# Designing an antibody Fv against 3,4-dihydroxy-2-butanone 4-phosphate synthase

The target is 3,4-dihydroxy-2-butanone 4-phosphate synthase: MFKFNTVEEAIEDIKAGKIIVVIDNEDRENEGDLLMAAEKAKPEDINFMATYGRGLICTPLEERLTNKLDINAMVENNTDNHGTAFTVSVDHINTTTGISAFERAETIVKLLDESSKPEDFRRPGHVFPLVAKKGGVLERPGHTEAAVDLPRLAGLKPAGVICEIMNDDGTMARTGDLMKYVEKHGLKIITIEALIAYRKQNNL

The starting Fv, numbered sequentially along its heavy (H:) and light (L:) chains, is: VH: QVQLVQSGAEVKKPGSSVKVSCKASGYTFTLYVEHWVRQAPGQGLEWIGVILSFKGGTAYNQKFKGRATITADKSTSTAYMELSSLRSEDTAVYYCARTPLPGGTIFGDLDVWGQGTLVTVSS VL: QIQLTQSPSSLSASVGDRVTITCSASSSIRYLYWYQQKPGKAPKAWIYKTSNLESGVPSRFSGSGSGTDYTLTISSLQPEDFATYYCQQLYRFPLTFGGGTKVEIK

Predicted complex (target, then binder):
């Protein structure tokens, strides 16, 4: 039986611009996301997520940033699941089609650029912003919040890139699949529960 | 064959709730988002909301906020829309529709629609 | 919210006619989408990203436009084209549709 990595190990990888796997609770049926710091995203990372994760590539952001860029978010009436505020997708104006790993990586990094303005982004596009709760995983224990918390804890801009992990047959990868997955790809794996405990214990 | 099959027609009294289902087949449910759209008799199309099935994130038309609840069950590839506190003006055909993700189709393209579910609200 | 105004609300035309439907947005958008709906049926995706025909849509259909002004054109109307056409945007939530344009036999 494999063991989860420590949150400290995961923070080191996030700081180095590496992709990790995050499971959203310790239940055996949980889904896992690929997760990295948005400011470290390179085309090869986006390509890895598209190739080996196969889910939607999303960019969790703080609400302050989505408001600054006028990226519309509907008020969420979520009663049942892992969801967060869903926004319109975007492409940076410097892109052409906006879909290549190169162009999606550029759009992601430009979302974090302090000089970016609302008119710098076309809508809809191929990068999907999500709005994280201000309290992070302590307020909502989800992948969106983890993807903002972990870069912040690593001393990076508080924004991430996530992609849900699917099996080759299109089914969702579960814990057993995910343990084989992280071994195969050499990735660290943590739980959101461990991240919550880490934040509480360190008053962060 | 790609399709969305909705639950059958319903007759409801004012003040009650309705829950319409939308069963997906022929595609990987979690690679799409599911929208709900309604059409009152003789009227145009009105968007209710959307769910990102693999993350559970939702967005709603403010007109329906507090009354509409959109959910998804990944294990059965089924989306649901529940509308509460029904009124006679909620009489409409309710459609589910999907938007493909990722790989070239931009969010907002409702490429496959369910057959529709007539909900009649009358006393 | 972004309002889409379709014009005309209805029109009568003969087989072989050239038909043009307009959709005007209350503010600038990136893409417009079109749907065809026949009586008693669900809408069908018809044109996506302003000008791209969905699979199976005949080449007599075309879409164009930018900014606030968009059009759907049928170069030579056929019997199967009599339907209601809706435009749609998602530049901003909420997703909105135009009021529809009913194309009828003259």
């Amino acid at each position: 039986m494999f063991k989860f990595n420590t949150v400290e190990e995961a923070i080191e990888d996030i700081k180095a611009g590496k992709i990790i796997v995050v499971i959203d609770n310790e239940d055996r049926e949980n889904e896992g996301d690929l997760l990295m710091a948005a400011e470290k995203a390179k085309p090869e990372d986006i390509n890895f997520m598209a190739t080996y994760g196969r889910g939607l590539i999303c960019t969790p952001l703080e609400e302050r940033l989505t408001n600054k860029l006028d990226i519309n978010a509907m008020v969420e009436n979520n009663t049942d699941n892992h969801g967060t505020a869903f926004t319109v997708s975007v492409d940076h104006i410097n892109t052409t089609t906006g879909i290549s790993a190169f162009e999606r990586a550029e759009t992601i990094v430009k979302l974090l650029d302090e000089s970016s303005k609302p008119e710098d982004f076309r809508r809809p596009g191929h990068v999907f912003p999500l709005v994280a709760k201000k309290g992070g995983v302590l307020e909502r224990p989800g992948h969106t919040e983890a993807a903002v918390d972990l870069p912040r804890l690593a001393g990076l801009k508080p924004a991430g890139v996530i992609c849900e992990i699917m099996n080759d047959d299109g089914t969702m990868a579960r814990t057993g699949d995910l343990m084989k997955y992280v071994e195969k790809h050499g990735l660290k794996i943590i739980t959101i529960e461990a991240l919550i405990a880490y934040r509480k214990q360190n008053n962060l | 064959q790609v399709q969305l099959v909705q639950s059958g027609a319903e007759v409801k009294k004012p003040g009650s709730s309705v829950k319409v289902s939308c069963k997906a087949s022929g595609y990987t449910f979690t690679l799409y988002v599911e929208h709900w759209v309604r059409q009152a008799p003789g009227q145009g199309l009105e968007w209710i909301g959307v769910i990102l099935s693999f993350k559970g994130g939702t967005a709603y038309n403010q007109k329906f906020k507090g009354r509409a609840t959109i959910t998804a069950d990944k294990s059965t590839s089924t989306a649901y829309m529940e509308l509460s506190s029904l009124r006679s003006e909620d009489t409409a055909v309710y459609y589910c529709a999907r938007t493909p993700l990722p790989g070239g189709t931009i969010f907002g393209d409702l490429d496959v629609w369910g057959q529709g579910t007539l909900v009649t609200v009358s006393s | 919210q972004i309002q889409l105004t379709q014009s005309p609300s209805s029109l009568s035309a003969s087989v072989g006619d050239r038909v043009t439907i307009t959709c005007s947005a209350s503010s600038s958008i990136r893409y417009l989408y079109w749907y065809q709906q026949k009586p008693g049926k669900a809408p069908k995706a018809w044109i996506y990203k302003t000008s791209n025909l969905e699979s199976g849509v005949p080449s007599r259909f075309s879409g164009s436009g930018s900014g606030t002004d968009y059009t759907l054109t049928i170069s030579s109307l056929q019997p199967e084209d009599f339907a209601t056409y809706y435009c749609q945007q998602l530049y901003r939530f909420p997703l909105t549709f135009g009021g529809g344009t009913k194309v009828e036999i003259k």

All structures and binding outcomes described here come from computation, and none has been measured.

1. The first design changes L to F at position H:101 and R to Y at position L:30. The starting Fv has no reliable placement on the target, so its contacts are unknown. The predicted effect is neutral, and the start remains the running best. H:F101 rests against target L56 and F128, and L:Y30 against target R122 (unprefixed residues are always the target's), but these contacts bring no clear advantage.

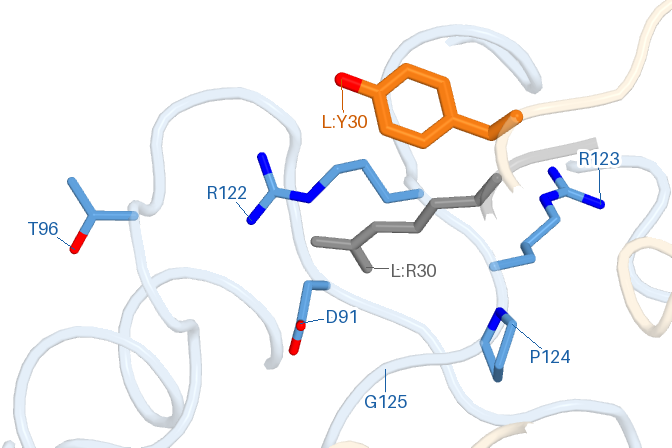
R to Y at L:30 near R122, R123 and P124, with the old side chain gray, the new one orange and target residues blue. Here and below, any dashes link polar atoms that lie close in one sampled model; a bond that most other predictions lack is treated as absent in the text.

2. Three mutations introduce lysine: L to K at position H:31, and R to K at positions L:30 and L:92. The design ranks lower and is set aside. Neither it nor the start docks convincingly, so contacts cannot explain the loss.

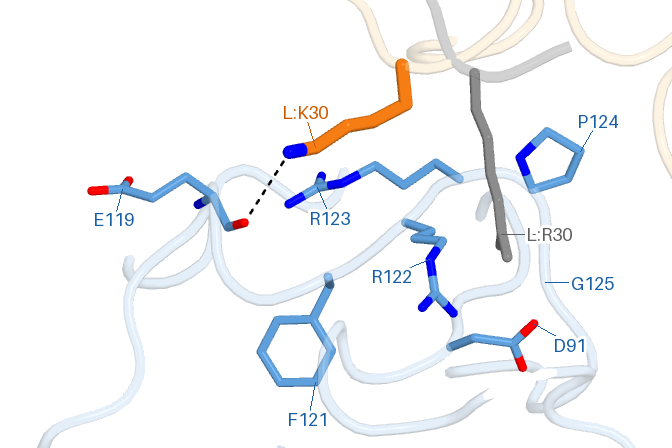
R to K at L:30, with D91, E119 and R122.

3. The next design takes the start and changes F to K at position H:54, G to R at position H:103 and R to L at position L:30. It is expected to be a weaker binder and is dropped. Its placement is also uncertain, leaving the cause open.

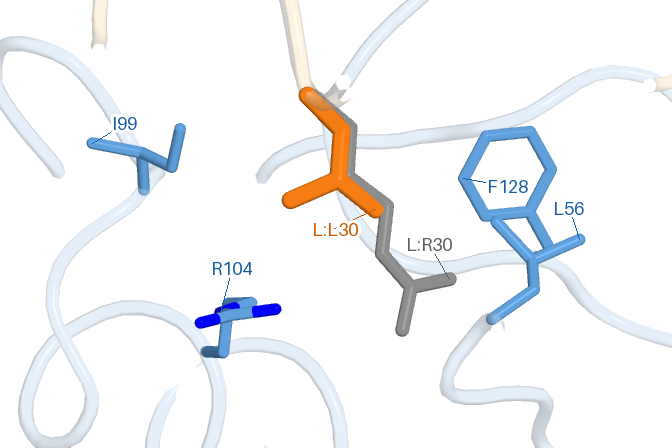
R to L at L:30 near L56, I99, R104 and F128, with the old binder laid onto the new pose.

4. A single mutation changes K to S at position H:55, in CDR-H2. It is predicted to be deleterious, so lysine stays. No dependable structure shows why, although length or positive charge may matter here.

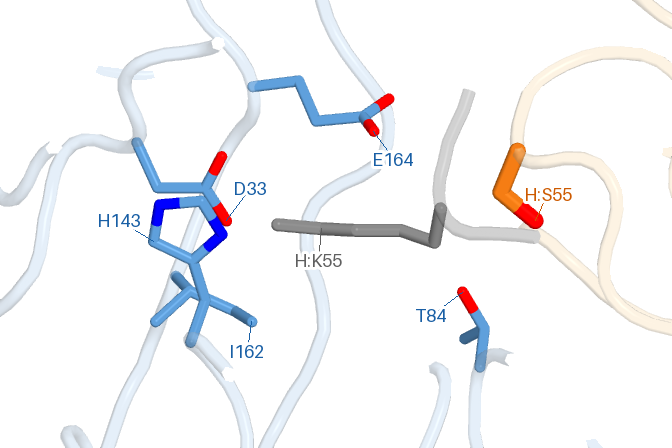
K to S at H:55, with D33, I162 and E164.

5. Again from the start, this design changes F to S at position H:54, P to E at position H:102 and R to K at position L:92. It ranks higher and becomes the running best. The Fv now adopts a defined pose: L:K92 forms a salt bridge with D70, H:S54 grazes E164, and H:E102 has no consistent partner. The bridge may help, but the same lysine was present in the lower-ranked design 2, so credit belongs to the combination.

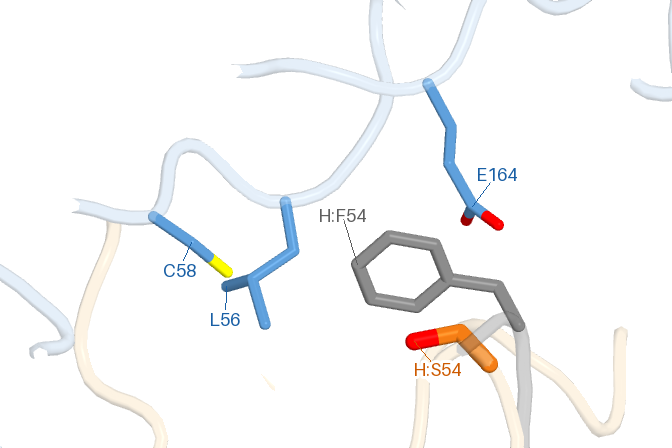
F to S at H:54, with L56, C58 and E164.

6. The mutations are F to L at position H:107, R to W at position L:30 and L to H at position L:90. H:F107 lies against F86, V88 and P124, while L:L90 only brushes the last two. L:R30 forms a salt bridge with D91, hydrogen-bonds to the P124 backbone and contacts R122 and R123, close to the positive charge of R122. The set is predicted to boost binding and is carried forward. H:L107 now meets P124, G125 and H126, L:H90 meets P124, and the unchanged L:Y31 gains contact with R123. L:W30 lies against I93 and R122 and hydrogen-bonds to the F121 backbone. Replacing charge repulsion with aromatic packing may outweigh the lost bridge, though no mutation is tested alone.

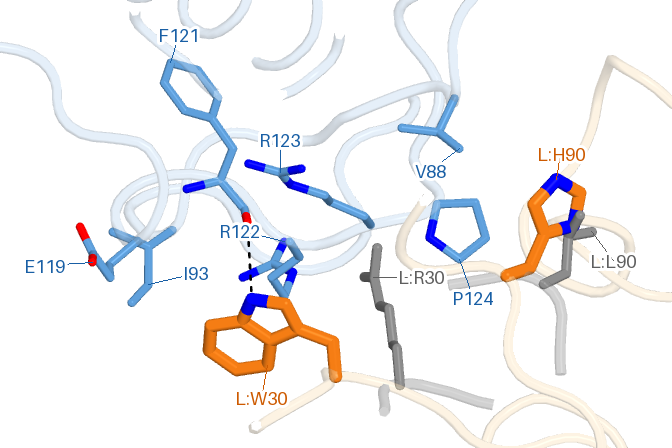
R to W at L:30 and L to H at L:90, with V88, I93, F121, R122 and P124.

7. This design changes G to A at position H:57, where glycine makes only glancing contact with T84 and F86. The predicted effect is positive, and alanine joins the running best. It packs against both residues, and L:Y91 gains a backbone hydrogen bond with R123. The added methyl group probably fills a small gap.

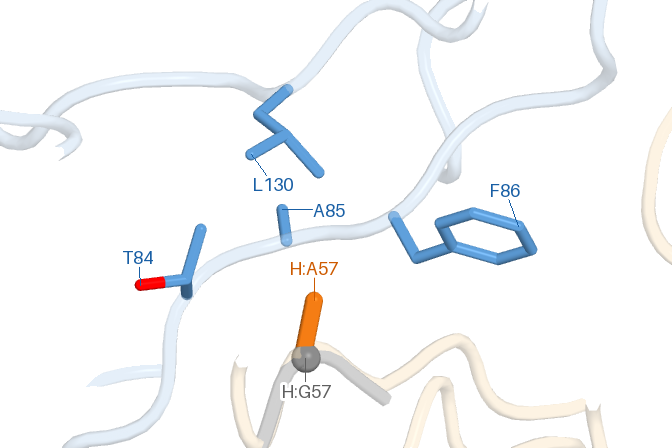
G to A at H:57, with T84, A85, F86 and L130.

8. Next comes L to R at position H:31, a CDR-H1 site with no persistent target contact in the running best. The mutation is predicted to be neutral and is not kept. Arginine finds no lasting partner either, which probably explains the result, although L:P94 gains contact with M74.

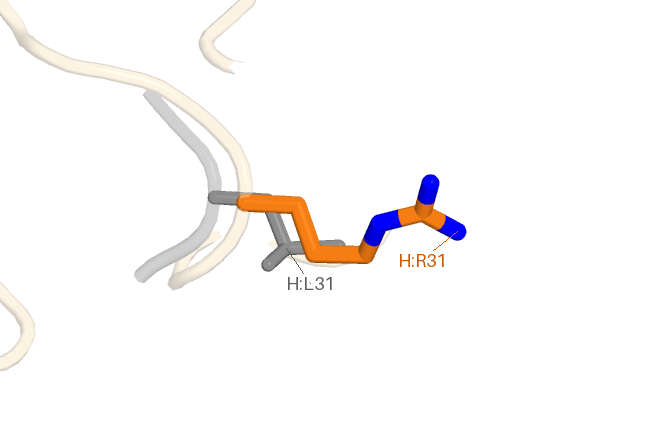
L to R at H:31, with no target residue close enough to draw.

9. Two mutations follow, K to R at position H:55 and G to D at position H:103. H:K55 forms a salt bridge with D33 and lies along I162 and E164, whereas H:G103 has no stable contact. The pair is predicted to be beneficial, and both are retained. H:R55 keeps the lysine's partners and also reaches L130, while H:D103 remains unengaged. Elsewhere, L:H90 gains contact with V88, L:W30 loses its packing against F121, and L:Y91 loses its hydrogen bond with R123. The broader reach of arginine is a plausible cause, but an indirect contribution from aspartate cannot be excluded.

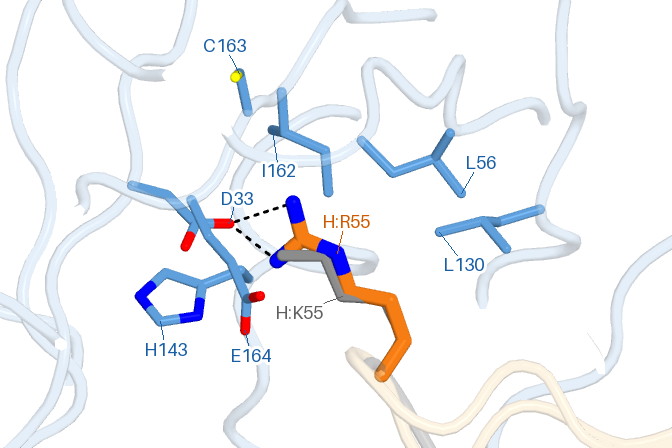
K to R at H:55, with D33, L130, I162 and E164.

10. This design changes S to K at position H:54 and W to D at position L:30. The serine skims E164; the tryptophan covers I93 and R122 and bonds to the F121 backbone. The result is expected to be a much weaker binder and is discarded. It has no reliable pose. Although both new charges look complementary to nearby target residues, a small carboxylate probably cannot replace the packing surface of tryptophan, and lysine may also fit poorly.

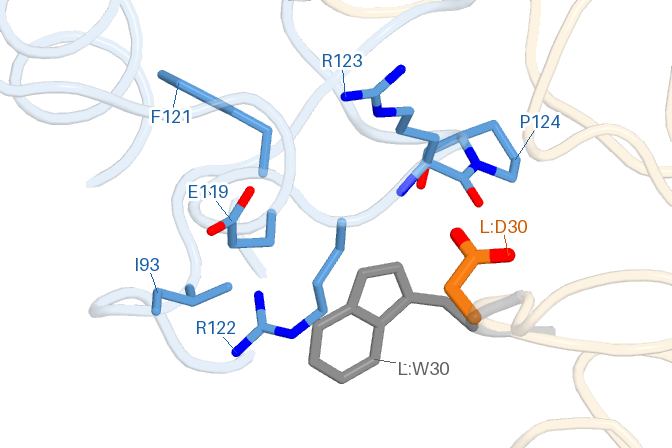
W to D at L:30, overlaid on the earlier pose near I93, F121 and R122.

11. Here the mutations are A to T at position H:57, which contacts T84 and F86, and W to Y at position L:30, which contacts I93, F121 and R122. The design ranks far lower, and the running best stands. Its placement becomes uncertain. Branched threonine may crowd the alanine site, or tyrosine may fail to reproduce the contacts of tryptophan.

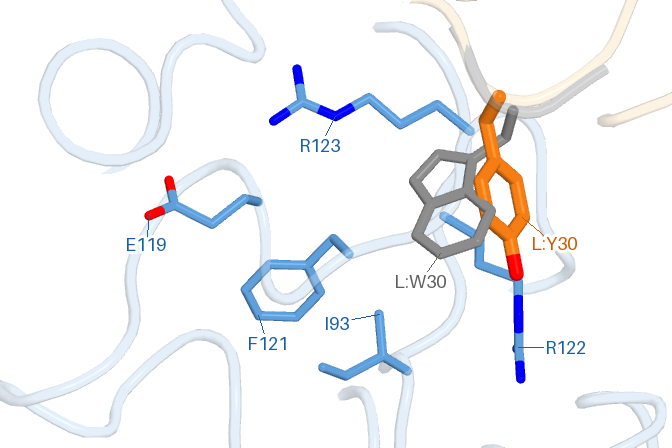
W to Y at L:30, overlaid on the earlier pose near I93, F121 and R122.

12. A lone mutation changes L to A at position H:101, where the CDR-H3 leucine sits against L56 and F128. It is predicted to diminish binding sharply, so leucine stays. Alanine scarcely reaches L56 and loses F128, and H:A57 loses its packing against T84. This hydrophobic patch appears to need a large nonpolar side chain, consistent with phenylalanine reaching both residues in design 1.

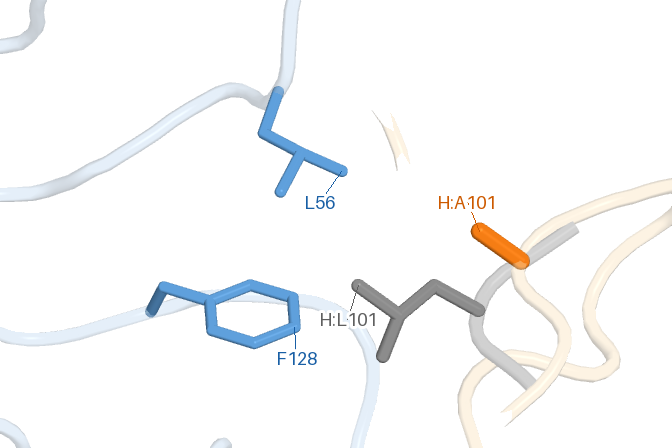
L to A at H:101, with L56 and F128.

13. Three mutations alter CDR-H2: R to H at position H:55, and A to R at positions H:57 and H:59. H:R55 pairs with D33, H:A57 contacts T84 and F86, and H:A59 lightly touches F86. The predicted effect is strongly negative, and none is kept. No convincing pose remains. Histidine is shorter and mostly uncharged, so it probably forfeits the salt bridge, while two arginines may be hard to accommodate beside F86.

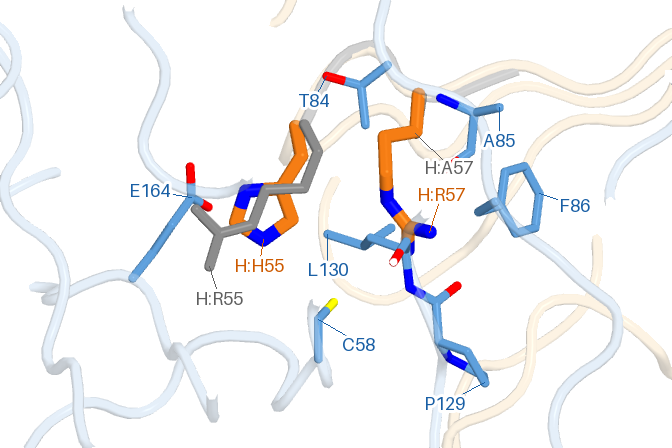
R to H at H:55 and A to R at H:57, overlaid on the earlier pose near T84, F86, L130 and E164.

14. This design changes A to I at position H:57, beside T84 and F86, and H to F at position L:90, which rests on V88. It ranks far lower and is set aside. H:I57 keeps both contacts and adds L130, while E164 gains a hydrogen bond from H:S54 and a salt bridge from H:R55. However, H:T58 loses its backbone-to-backbone hydrogen bond with T84, and L:F90 has no steady partner. The bulkier isoleucine may push the backbones apart, though the light-chain mutation could also be responsible. New contacts need not repay the ones they displace.

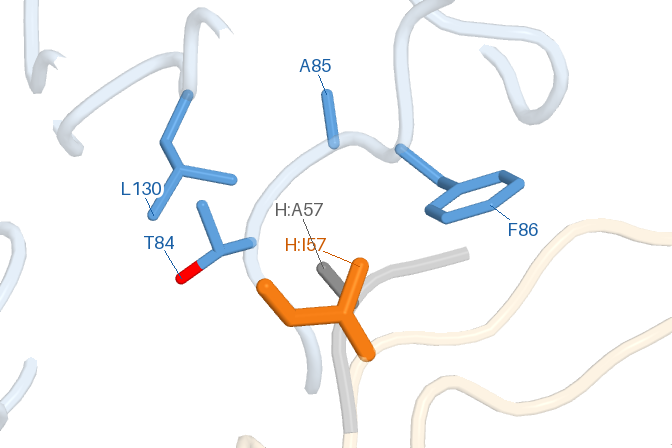
A to I at H:57, with T84, A85, F86 and L130.

15. The mutations are I to Y at position H:51 and G to S at position H:56, where the old residues just brush F86 and T84, respectively. Together they are predicted to be highly deleterious and are dropped. With no trustworthy pose, contacts offer no explanation. One possibility is that these residues maintain the shape of CDR-H2.

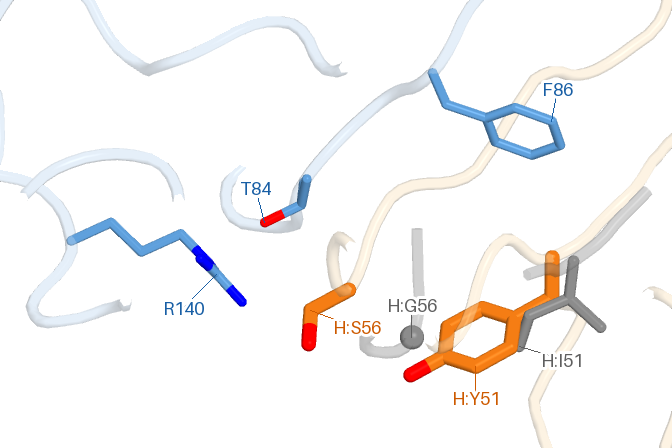
G to S at H:56 and I to Y at H:51, overlaid on the earlier pose near T84, F86 and R140.

16. This design changes R to Y at position H:55 and W to I at position L:30. The arginine bridges to D33 and contacts L130, I162 and E164; the tryptophan engages I93, F121 and R122. The variant is expected to be a far weaker binder and is not adopted. It no longer docks reliably. Tyrosine lacks the charge to pair with D33 and isoleucine lacks a broad ring, so either loss could account for the drop.

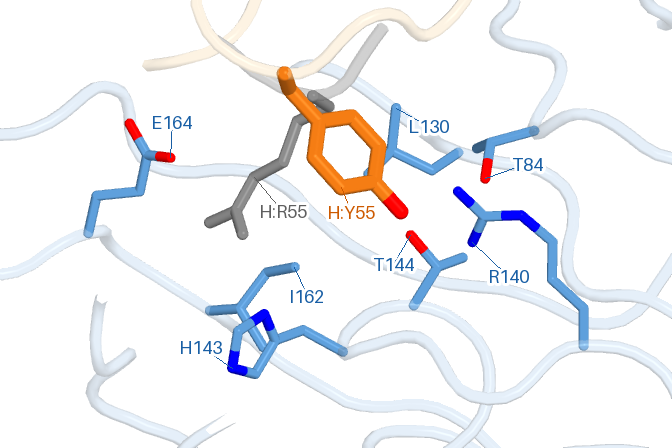
R to Y at H:55, overlaid on the earlier pose near L130, H143, I162 and E164.

The overall best is design 9, which accumulates the mutations of designs 5, 6, 7 and 9. It ranks far higher than the start, and its interface is predicted with moderate confidence. Its sequence is: VH: QVQLVQSGAEVKKPGSSVKVSCKASGYTFTLYVEHWVRQAPGQGLEWIGVILSSRGATAYNQKFKGRATITADKSTSTAYMELSSLRSEDTAVYYCARTPLEDGTILGDLDVWGQGTLVTVSS VL: QIQLTQSPSSLSASVGDRVTITCSASSSIWYLYWYQQKPGKAPKAWIYKTSNLESGVPSRFSGSGSGTDYTLTISSLQPEDFATYYCQQHYKFPLTFGGGTKVEIK

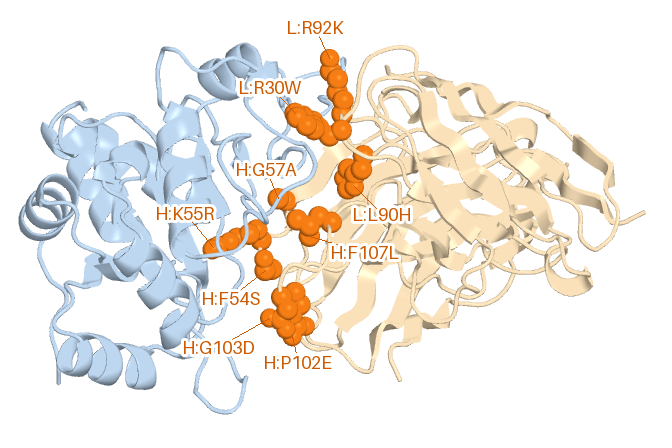
The final complex, with the target pale blue, the binder pale orange and side chains that differ from the start as orange spheres.

The predictions favor a binder that surrounds target F86 with nonpolar side chains, here H:V33, H:V50, H:L52, H:A57 and L:F93, while H:T58 pairs its backbone with those of T84 and F86. Alanine is preferred to glycine at H:57, and H:101 needs hydrophobic bulk against L56 and F128. Both preferences rest on single mutations.

With support mainly from combined mutations, the predictions also favor leucine at H:107 against P124, G125 and F128, tryptophan at L:30 against I93 and R122, and histidine at L:90 against V88. Long, positive side chains suit the target's acidic residues: H:R55 pairs with D33, L:K92 with D70, and the unmutated framework residue H:K74 with E31.

The predictions argue against shrinking H:101 to alanine or removing the charge at H:55. Less certainly, because the changes came in groups, they also disfavor going beyond alanine in size at H:57, replacing L:W30, or enlarging H:I51 and H:G56 together.